Researcher: The target is YigI, an enzyme that hydrolyses medium- and long-chain acyl-CoA thioesters; the chain used here may be only one domain of it.
Target sequence: MVPMHKAQDPHFVERVRASFARQPAMVLIGASMPVVEAGYTEIHLPHKPHITQQHGYIHGGVVGMIADSAAGYAASTLTAHETGVLTVEYKLNLLAPAEGQLLIAEGSVVRYGRTLIVTRAEVLAVKHGKKTLCALMQQTIMAVHGKKEKAPQDPLEERQTWNIRA
The binder is a nanobody, which meets its target mainly through three loops, CDR1 to CDR3.
Starting nanobody: QVQLVETGGGLVQAGGSLRLSCAASGNIYRILMMGWYRQAPGKQRELVAAIFESGVINYADSVQGRFTISRDNAKNAVYLQMNSLTPEDTAVYFCNALIILKGHPRDVFEYWGQGTQVTVSS

This is the structural model for those sequences.
């Protein structure tokens, strides 16, 4: 029995997936988000040379990118459709080399408050069928509650509106 | 259990083509990655191509533009179309997969095929 978070927006899966699909940074590094649940997400990142540091491990900054987005989108799954999320701060601990075929960033909500949401991300390196915790993040997110959003009047403006960091 | 069965290897002249197939069967819930590694005599096993659950594809630099990986999700199968083959492509090719088993949703398991020989003559 897992702790139950309840989504306020019945269409949160579509909303969160659309937001992820518009994030150019995730496209650049080759990340995907195959799991989106109320209060929980997974971002998967295949190992590839253009995102590694000098010894062939995935760069710690890239590990941070997927942790940040997984935790942020986990929060976003619980917000109302007109409420955005903004990252206030996070702490990242790099615990082991990011090696193997795949990283999985598991983002989860620790506490959902009206103004502040506390989240966590665990990044698991998958090597030879074994998952190793290679990073841990705690993240503080501010909920930005809805005012009526101005309708987009420019296709470029619409694509850039609410590119909310996870 | 899961089995990976490879087919399609053999002998071909330089400049020729081959298509490798690999089908996964067994107690499969999700396939996170399927792909191909190869090992030439005296060398280490190296990635050739991998396709991930999302559709993201990785190729080794040495095969980019010549090889194409594809999949059939209904058959849990992956295919490697190898064009413009050179003797340097001669190796045993192994199918590889990262799989989540039914009943074990939090565990990732790695499986390998038995390997299929590809030999490219000049």
């Amino acid at each position: 029995m897992v702790p139950m978070h309840k989504a306020q927006d019945p269409h949160f899966v579509e909303r969160v997936r659309a937001s992820f699909a518009r994030q150019p940074a995730m496209v650049l590094i080759g990340a995907s988000m195959p799991v989106v649940e109320a209060g929980y997400t997974e971002i998967h990142l295949p190992h590839k040379p253009h995102i590694t540091q000098q010894h062939g491990y995935i760069h710690g900054g890239v590990v941070g990118m997927i942790a940040d987005s997984a935790a942020g989108y986990a929060a976003s799954t619980l917000t109302a459709h007109e409420t955005g999320v903004l990252t206030v701060e996070y702490k990242l601990n790099l615990l082991a080399p990011a090696e193997g075929q795949l990283l999985i960033a598991e983002g989860s909500v620790v506490r959902y408050g009206r103004t502040l949401i506390v989240t966590r991300a665990e990044v698991l390196a998958v090597k030879h069928g074994k998952k190793t915790l290679c990073a841990l993040m705690q993240q503080t997110i501010m909920a930005v509650h809805g005012k009526k959003e101005k309708a987009p009047q420019d296709p470029l403006e619409e694509r850039q509106t609410w590119n909310i960091r996870a | 259990q899961v089995q990976l069965v490879e087919t399609g290897g053999g002998l071909v002249q330089a400049g020729g083509s081959l298509r490798l197939s690999c089908a996964a069967s067994g107690n499969i819930y999700r396939i996170l990655m399927m792909g191909w590694y190869r090992q030439a005599p005296g060398k280490q096993r190296e990635l050739v191509a991998a396709i991930f659950e999302s559709g993201v594809i990785n190729y080794a630099d040495s095969v980019q533009g010549r090889f194409t990986i594809s999949r059939d999700n209904a058959k849990n199968a992956v295919y490697l179309q190898m064009n413009s083959l050179t003797p340097e492509d001669t190796a045993v090719y192994f199918c590889n997969a990262l799989i989540i088993l039914k009943g074990h949703p939090r565990d990732v398991f790695e499986y390998w095929g038995q390997g299929t020989q590809v030999t490219v003559s000049s």
What does the site look like?

Modeller: It is a patch of strands edged by loops. The strands supply Glu37, Tyr40, Glu42, His44, Pro46, Gln101, Leu102 and Lys131, among others; the loops add Gly30, Pro34, His47, Lys48, His128 and Gly129. So there are greasy spots, acidic spots and basic spots close together. Everything here, structures and rankings alike, is computed; nothing has been measured, and whether any of these designs binds is unknown.

Researcher: And how does the starting nanobody sit on it?

Modeller: In the model, its Leu32 (CDR1) and Phe52 (CDR2) cover Leu102, with Phe52 and Val56 on Pro46. The Asn58 side chain hydrogen-bonds to the backbone of His47. In CDR3, Leu98 lies on Gln101, Val108 on Val126 and Lys131, and Glu110 hydrogen-bonds to Gln101 and His128, while the backbone of Arg106 bonds to Lys131. This is the first running best.

Researcher: Take L32F + F52Y + L98Y, which puts an aromatic ring at all three positions.

Modeller: The mutant scores far below the running best, which stays as it is. The old contacts with Leu102, Pro46 and Gln101 can't be traced, because the model finds no reliable placement for the mutant. Perhaps the larger rings at 32 and 98 fit poorly, but the three edits can't be separated.

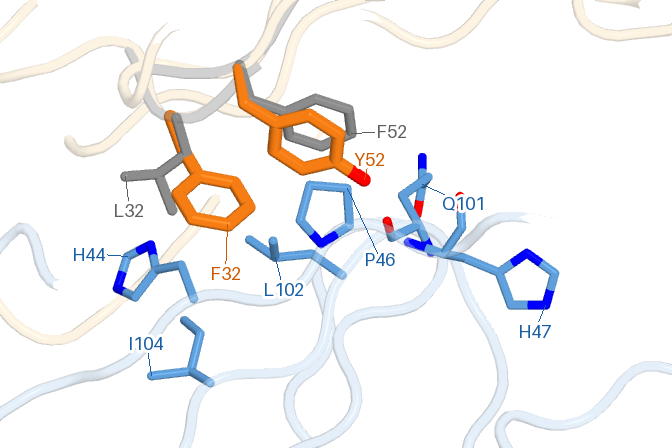
L32F and F52Y near target residues His44, Pro46, Gln101 and Leu102 (blue), with old side chains gray and new ones orange, laid onto the earlier pose. Only one of the repeated predictions is pictured each time, with dashes for its possible hydrogen bonds; the text follows the consensus of the predictions, so the two can differ.

Researcher: What about R30P + V56Y + L98I, one edit in each CDR?

Modeller: It is a poorer predicted binder, so the running best stands. Arg30 had only slight contact with Pro34, Val35 and His44, and Pro30 has none that lasts. Tyr56 keeps Pro46 and adds Lys48; Ile98 still rests on Gln101. Met33, Glu53 and Val108 also pick up contacts, yet Asn58 loses its hydrogen bond to the His47 backbone. That lost polar contact may outweigh the gains.

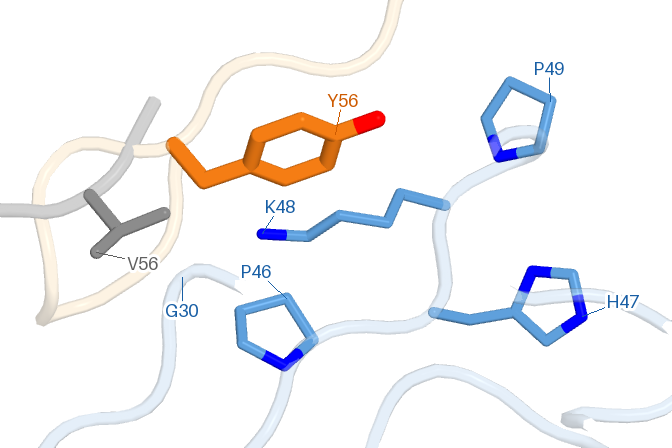
V56Y beside target residues Pro46, His47 and Lys48.

Researcher: F52D + L98F + V108I?

Modeller: Predicted binding is much weaker, and nothing is carried forward. Phe52 had covered Pro46 and Leu102, Leu98 had lain on Gln101, and Val108 on Val126 and Lys131; the mutant has no dependable pose to compare. A likely contributor is Asp52, which sets a charge where a greasy ring met greasy residues.

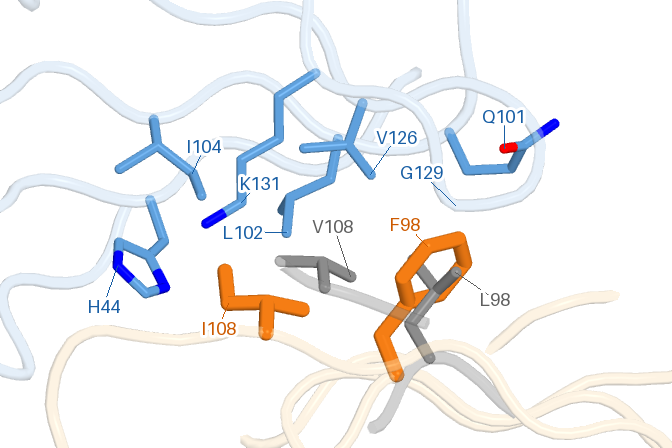
L98F and V108I near target residues Gln101, Val126, Gly129 and Lys131.

Researcher: Now smaller changes in shape, L32I + S54T, together with a polar one, L98N.

Modeller: This mutant also scores far below the running best, which is kept. Leu32 had packed against Leu102 and Leu98 against Gln101, while Ser54 only grazed Ser32. None of the replacements can be placed with confidence. Asn98 gives up greasy surface, which may hurt, though the other two edits could share the blame.

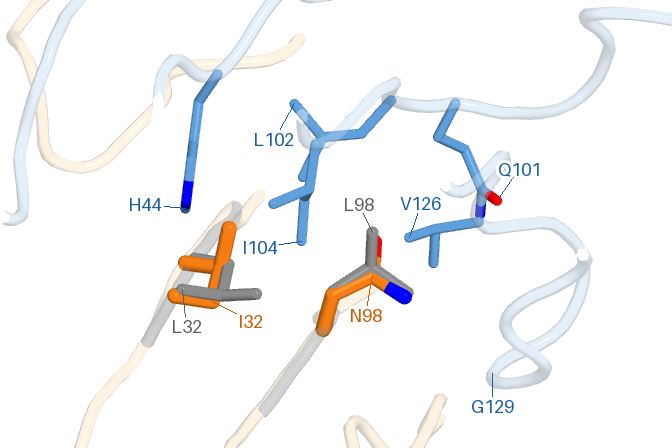
L32I and L98N near target residues His44, Gln101, Leu102 and Val126, laid onto the earlier pose.

Researcher: V108L + E110Q changes only CDR3, and removes a negative charge.

Modeller: It is expected to reduce affinity, and the running best is unchanged. Leu108 holds the same neighbours, Val126 and Lys131. Gln110 loses the bond to Gln101; its side chain now bonds to the backbone of His128 and packs against His128 and Gly129. Leu32 gains His44. The lost acid beside His128 is a plausible reason.

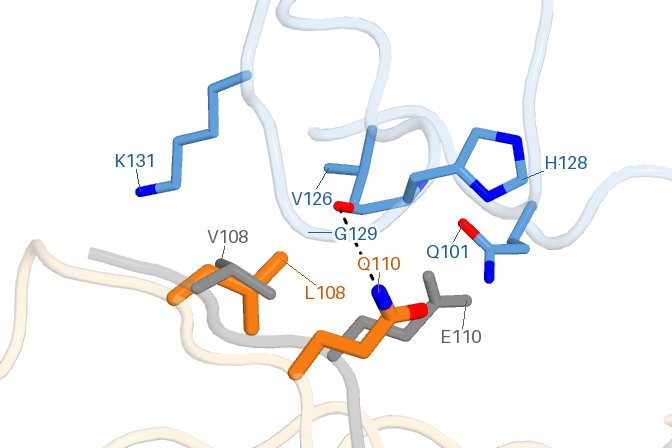
V108L and E110Q near target residues Gln101, Val126, His128 and Lys131.

Researcher: M33Y + I99V + E110D keeps the acid at 110 but shortens it.

Modeller: Predicted binding is far stronger, and all three edits join the running best. Met33 had only brushed Gln101; Tyr33 packs against it. Asp110 gives up Gln101 but keeps its hydrogen bond to His128. Around them, Asn96 now bonds to Gln101, and Leu98 and Trp112 reach His128, while Leu32 lets go of Leu102. Residue 99 touches nothing before or after. The fuller contact with Gln101 and His128 probably helps, but no single edit can claim the gain.

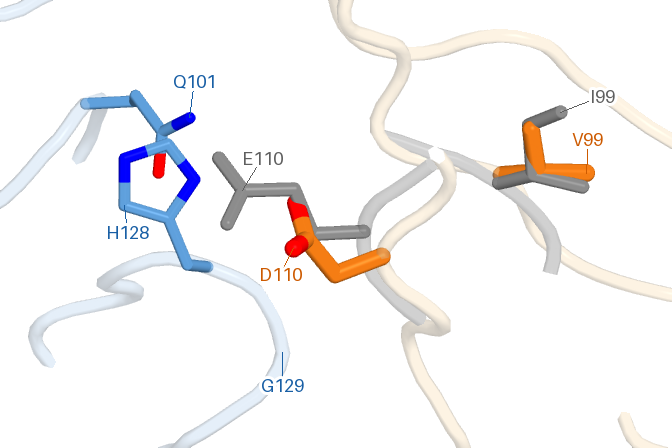
I99V and E110D near target residues Gln101, His128 and Gly129.

Researcher: From there, Y33K + S54D + R106Y?

Modeller: The mutant scores far below the new running best, which stays. Tyr33 had packed against Gln101, Ser54 had touched Ser32 and Pro46 lightly, and the Arg106 backbone had bonded to Lys131. No trustworthy pose shows what replaces them. A charged Lys33 may be a poor stand-in for a neutral aromatic ring, though two other edits came with it.

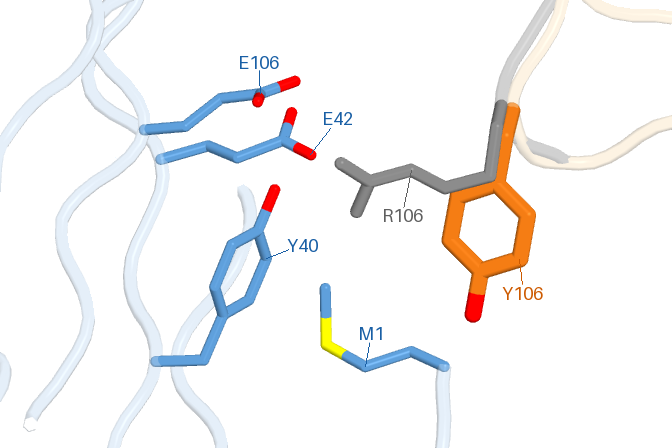
R106Y near target residues Tyr40, Glu42 and Glu106, laid onto the earlier pose.

Researcher: Y33M + D110E would restore two starting residues. Add K102R, and what happens?

Modeller: Predicted binding is reduced, and the running best keeps Tyr33 and Asp110. Met33 still packs against Gln101, and Glu110 bonds to both Gln101 and His128. But Asn96 loses Gln101, and Leu98 and Trp112 leave His128. Residue 102 has no steady contact either way. One extra hydrogen bond seems not to repay those losses.

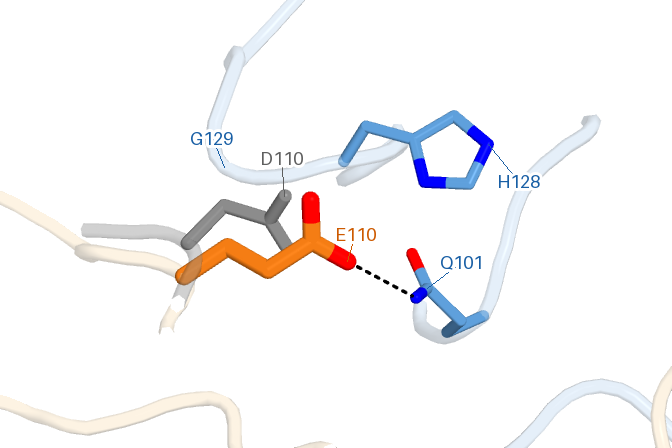
D110E near target residues Gln101, His128 and Gly129.

Researcher: Y33E + F52Y + R106G tries the opposite charge at 33.

Modeller: It is a far poorer predicted binder, so nothing changes in the running best. Tyr33 had lain on Gln101, Phe52 on Pro46 and Gln101, and the Arg106 backbone had bonded to Lys131; the mutant's own contacts can't be read. Like Lys33, Glu33 puts a charge in place of the ring, which may again count against it.

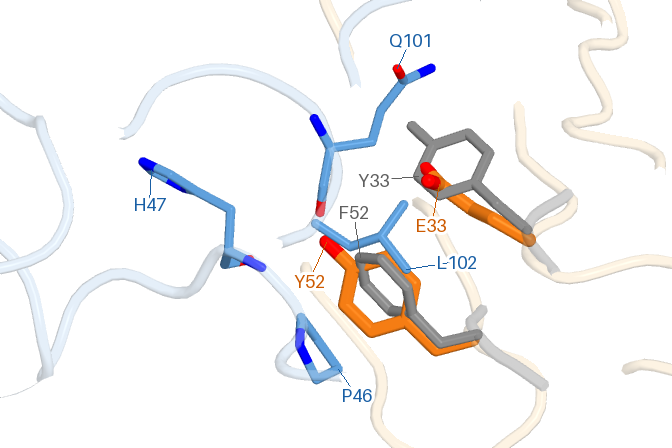
Y33E and F52Y near target residues Pro46, His47, Gln101 and Leu102, laid onto the earlier pose.

Researcher: And Y33R + V56Q + D110E?

Modeller: This one is expected to reduce affinity sharply, and it is set aside. The edits replace Tyr33 on Gln101, Val56 on Pro46, and Asp110, which bonds to His128. The model gives no firm pose. Arg33 is charged and Gln56 is polar where greasy Val56 met proline; either could contribute.

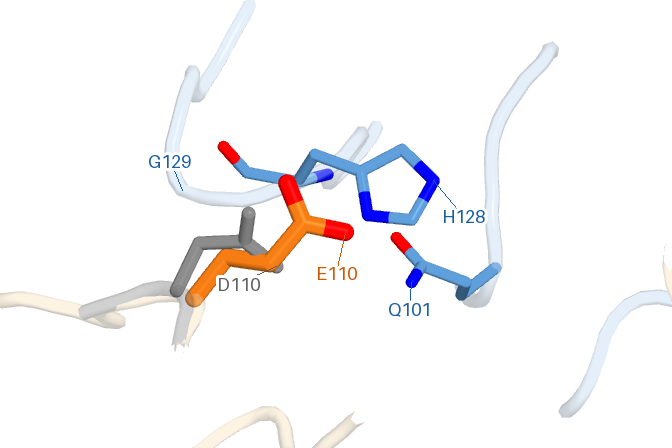
D110E near target residues Gln101, His128 and Gly129, laid onto the earlier pose.

Researcher: F52W + V56A makes one CDR2 side chain bigger and the other smaller.

Modeller: The mutant scores far below the running best, which is retained. Both original residues cover Pro46, and Phe52 also touches Gln101. Their replacements can't be placed reliably. Ala56 offers less greasy surface to Pro46, a possible cause, but the effect of Trp52 is not isolated.

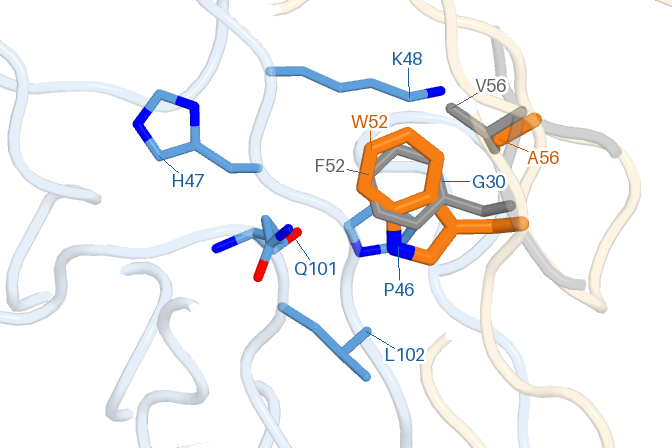
F52W and V56A near target residues Pro46, His47, Lys48, Gln101 and Leu102.

Researcher: I57T + I100K changes two isoleucines that touch nothing steadily.

Modeller: It scores above the running best, and both edits are carried forward. The backbone of Thr57 now hydrogen-bonds to Lys48, and Lys100 forms a salt bridge with Glu42. Leu32 also gains His44, Tyr37 a hydrogen bond to Gln101, and Phe52 contact with Leu102. Opposite charges meeting at Glu42 are a natural explanation, though the edits came as a pair.

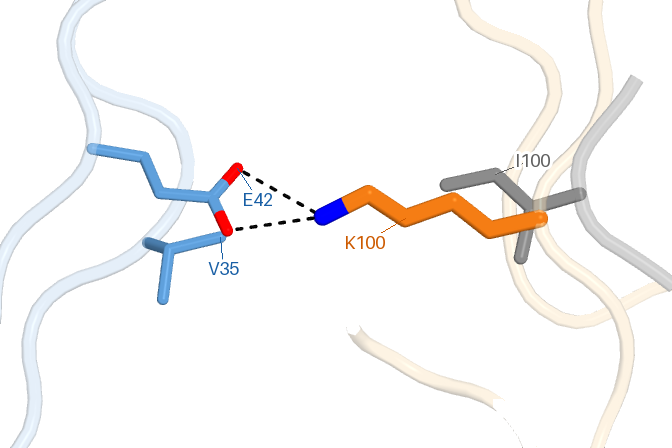
I100K near target residues Val35 and Glu42.

Researcher: Does Y33M + T57I, which leaves Lys100 alone, undo any of that?

Modeller: Predicted binding is essentially unchanged, so the running best keeps Tyr33 and Thr57. Met33 packs against Gln101 as Tyr33 did. Ile57 loses the backbone bond to Lys48, while Leu32 regains Leu102. Either both edits matter little here, or their effects cancel.

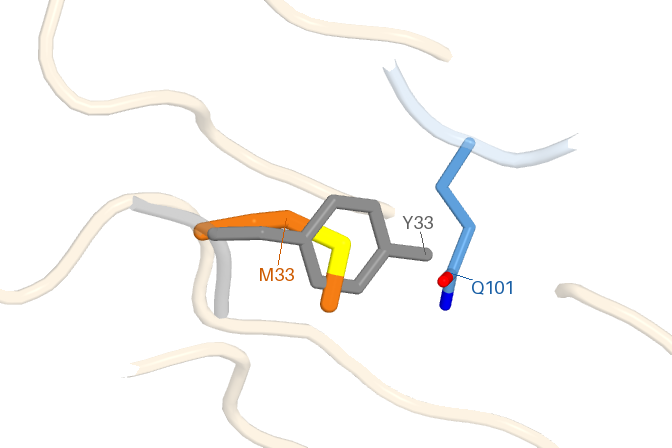
Y33M near target residue Gln101.

Researcher: I31P + K100Y + D110E does remove that lysine.

Modeller: Predicted binding is much weaker, and the edits are dropped. Tyr100 trades the salt bridge with Glu42 for a hydrogen bond and packing at Lys131. Glu110 keeps Asp110's contacts with His128, and residue 31 touches nothing before or after. Elsewhere Val108 gains Lys131, but Leu32 loses His44, Tyr37 its packing on His128, and Asn96 its bond to Gln101. Losing the charge pair may be part of the cause.

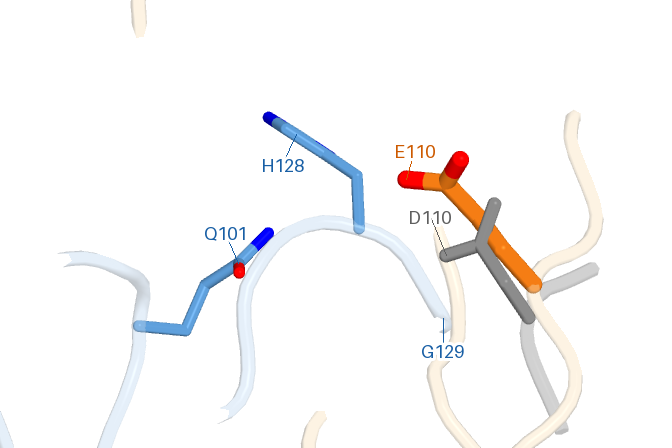
D110E near target residues Gln101, His128 and Gly129.

Researcher: E53R + S54Y + L98I?

Modeller: It is a far poorer predicted binder, and the running best holds. Glu53 and Ser54 had made only light contacts, with Pro34 and His44 and with Ser32 and Pro46, while Leu98 packed against Gln101 and His128. With no reliable pose for the mutant, the contacts don't explain the size of the drop.

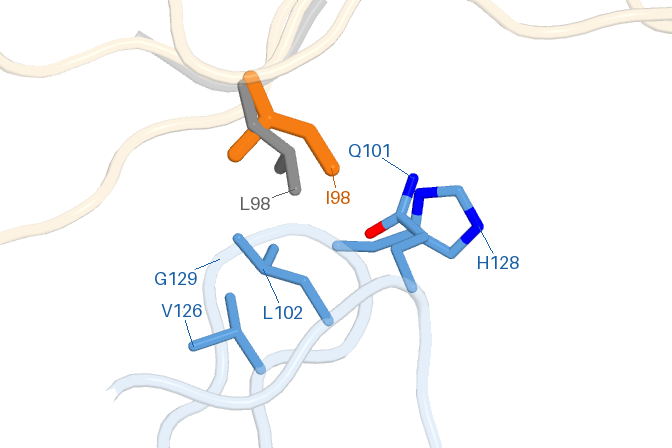
L98I near target residues Gln101, Val126 and His128, laid onto the earlier pose.

Researcher: F52Y + V56I + L98V brings Tyr52 back in new company.

Modeller: Predicted binding is improved, and all three edits are taken up. Tyr52 keeps Pro46, Gln101 and Leu102, and its side chain adds a hydrogen bond to the Gln101 backbone. Ile56 keeps Pro46 and Lys48 and adds Gly30. Val98 touches Gln101 and Val126 only lightly, and loses His128. Tyr37 moves its hydrogen bond from Gln101 to His128, and Val108 gains Lys131. The CDR2 contacts probably outweigh the looser Val98, though the edits aren't separated.

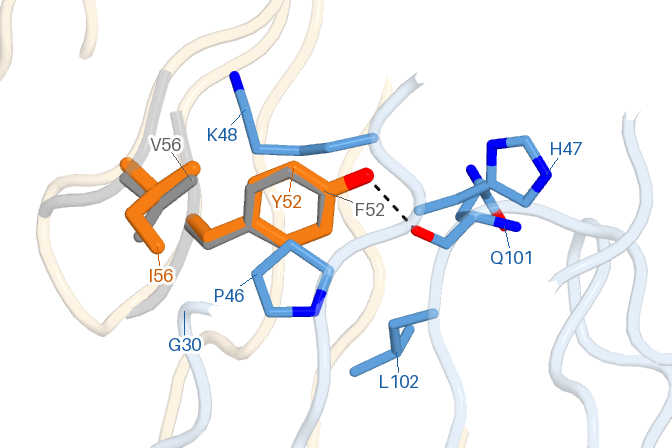
F52Y and V56I near target residues Gly30, Pro46, Lys48, Gln101 and Leu102.

Researcher: Which design leads overall?

Modeller: This last mutant, predicted to bind far more strongly than the start. It carries M33Y, F52Y, V56I, I57T, L98V, I99V, I100K and E110D.
Final nanobody: QVQLVETGGGLVQAGGSLRLSCAASGNIYRILYMGWYRQAPGKQRELVAAIYESGITNYADSVQGRFTISRDNAKNAVYLQMNSLTPEDTAVYFCNAVVKLKGHPRDVFDYWGQGTQVTVSS

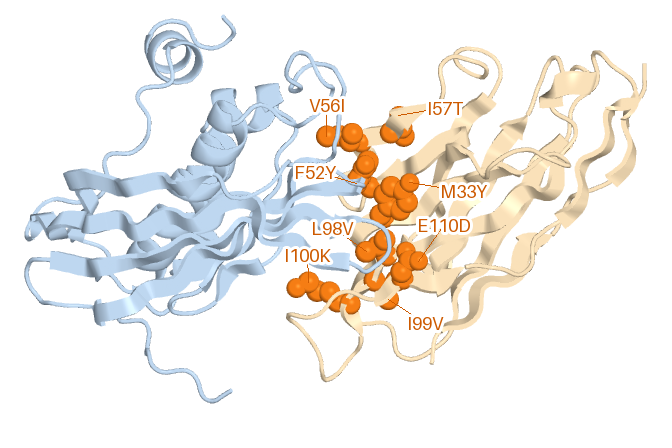
The whole complex, with the target pale blue, the nanobody pale orange, and side chains that differ from the start shown as orange spheres.

Researcher: So what does this target want from a binder?

Modeller: The predictions favor greasy or aromatic cover in CDR2: Tyr52 over Pro46, Gln101 and Leu102, and Ile56 over Gly30, Pro46 and Lys48. Mutants with Asp or Trp at 52, or Ala or Gln at 56, all fall far behind, though always with other edits. Tyr52 itself appears in two failures and one success, so its company matters.

At 33, an uncharged side chain that packs against Gln101 is favored. Tyr and Met can come out level, while every mutant with Lys, Glu or Arg there does far worse. At 110, a short acid facing His128 looks best; mutants with Gln or a restored Glu rank lower, again never alone.

Charge belongs where it finds a partner: Lys100 with Glu42, and Arg106 with Glu37 in the final model, where its backbone also holds Lys131. Asn58 is worth keeping for its bond to the His47 backbone. Position 98 tolerates Val in the final design, but mutants with Tyr, Phe, Asn or Ile there all lose ground, so it is best changed cautiously and, ideally, one edit at a time.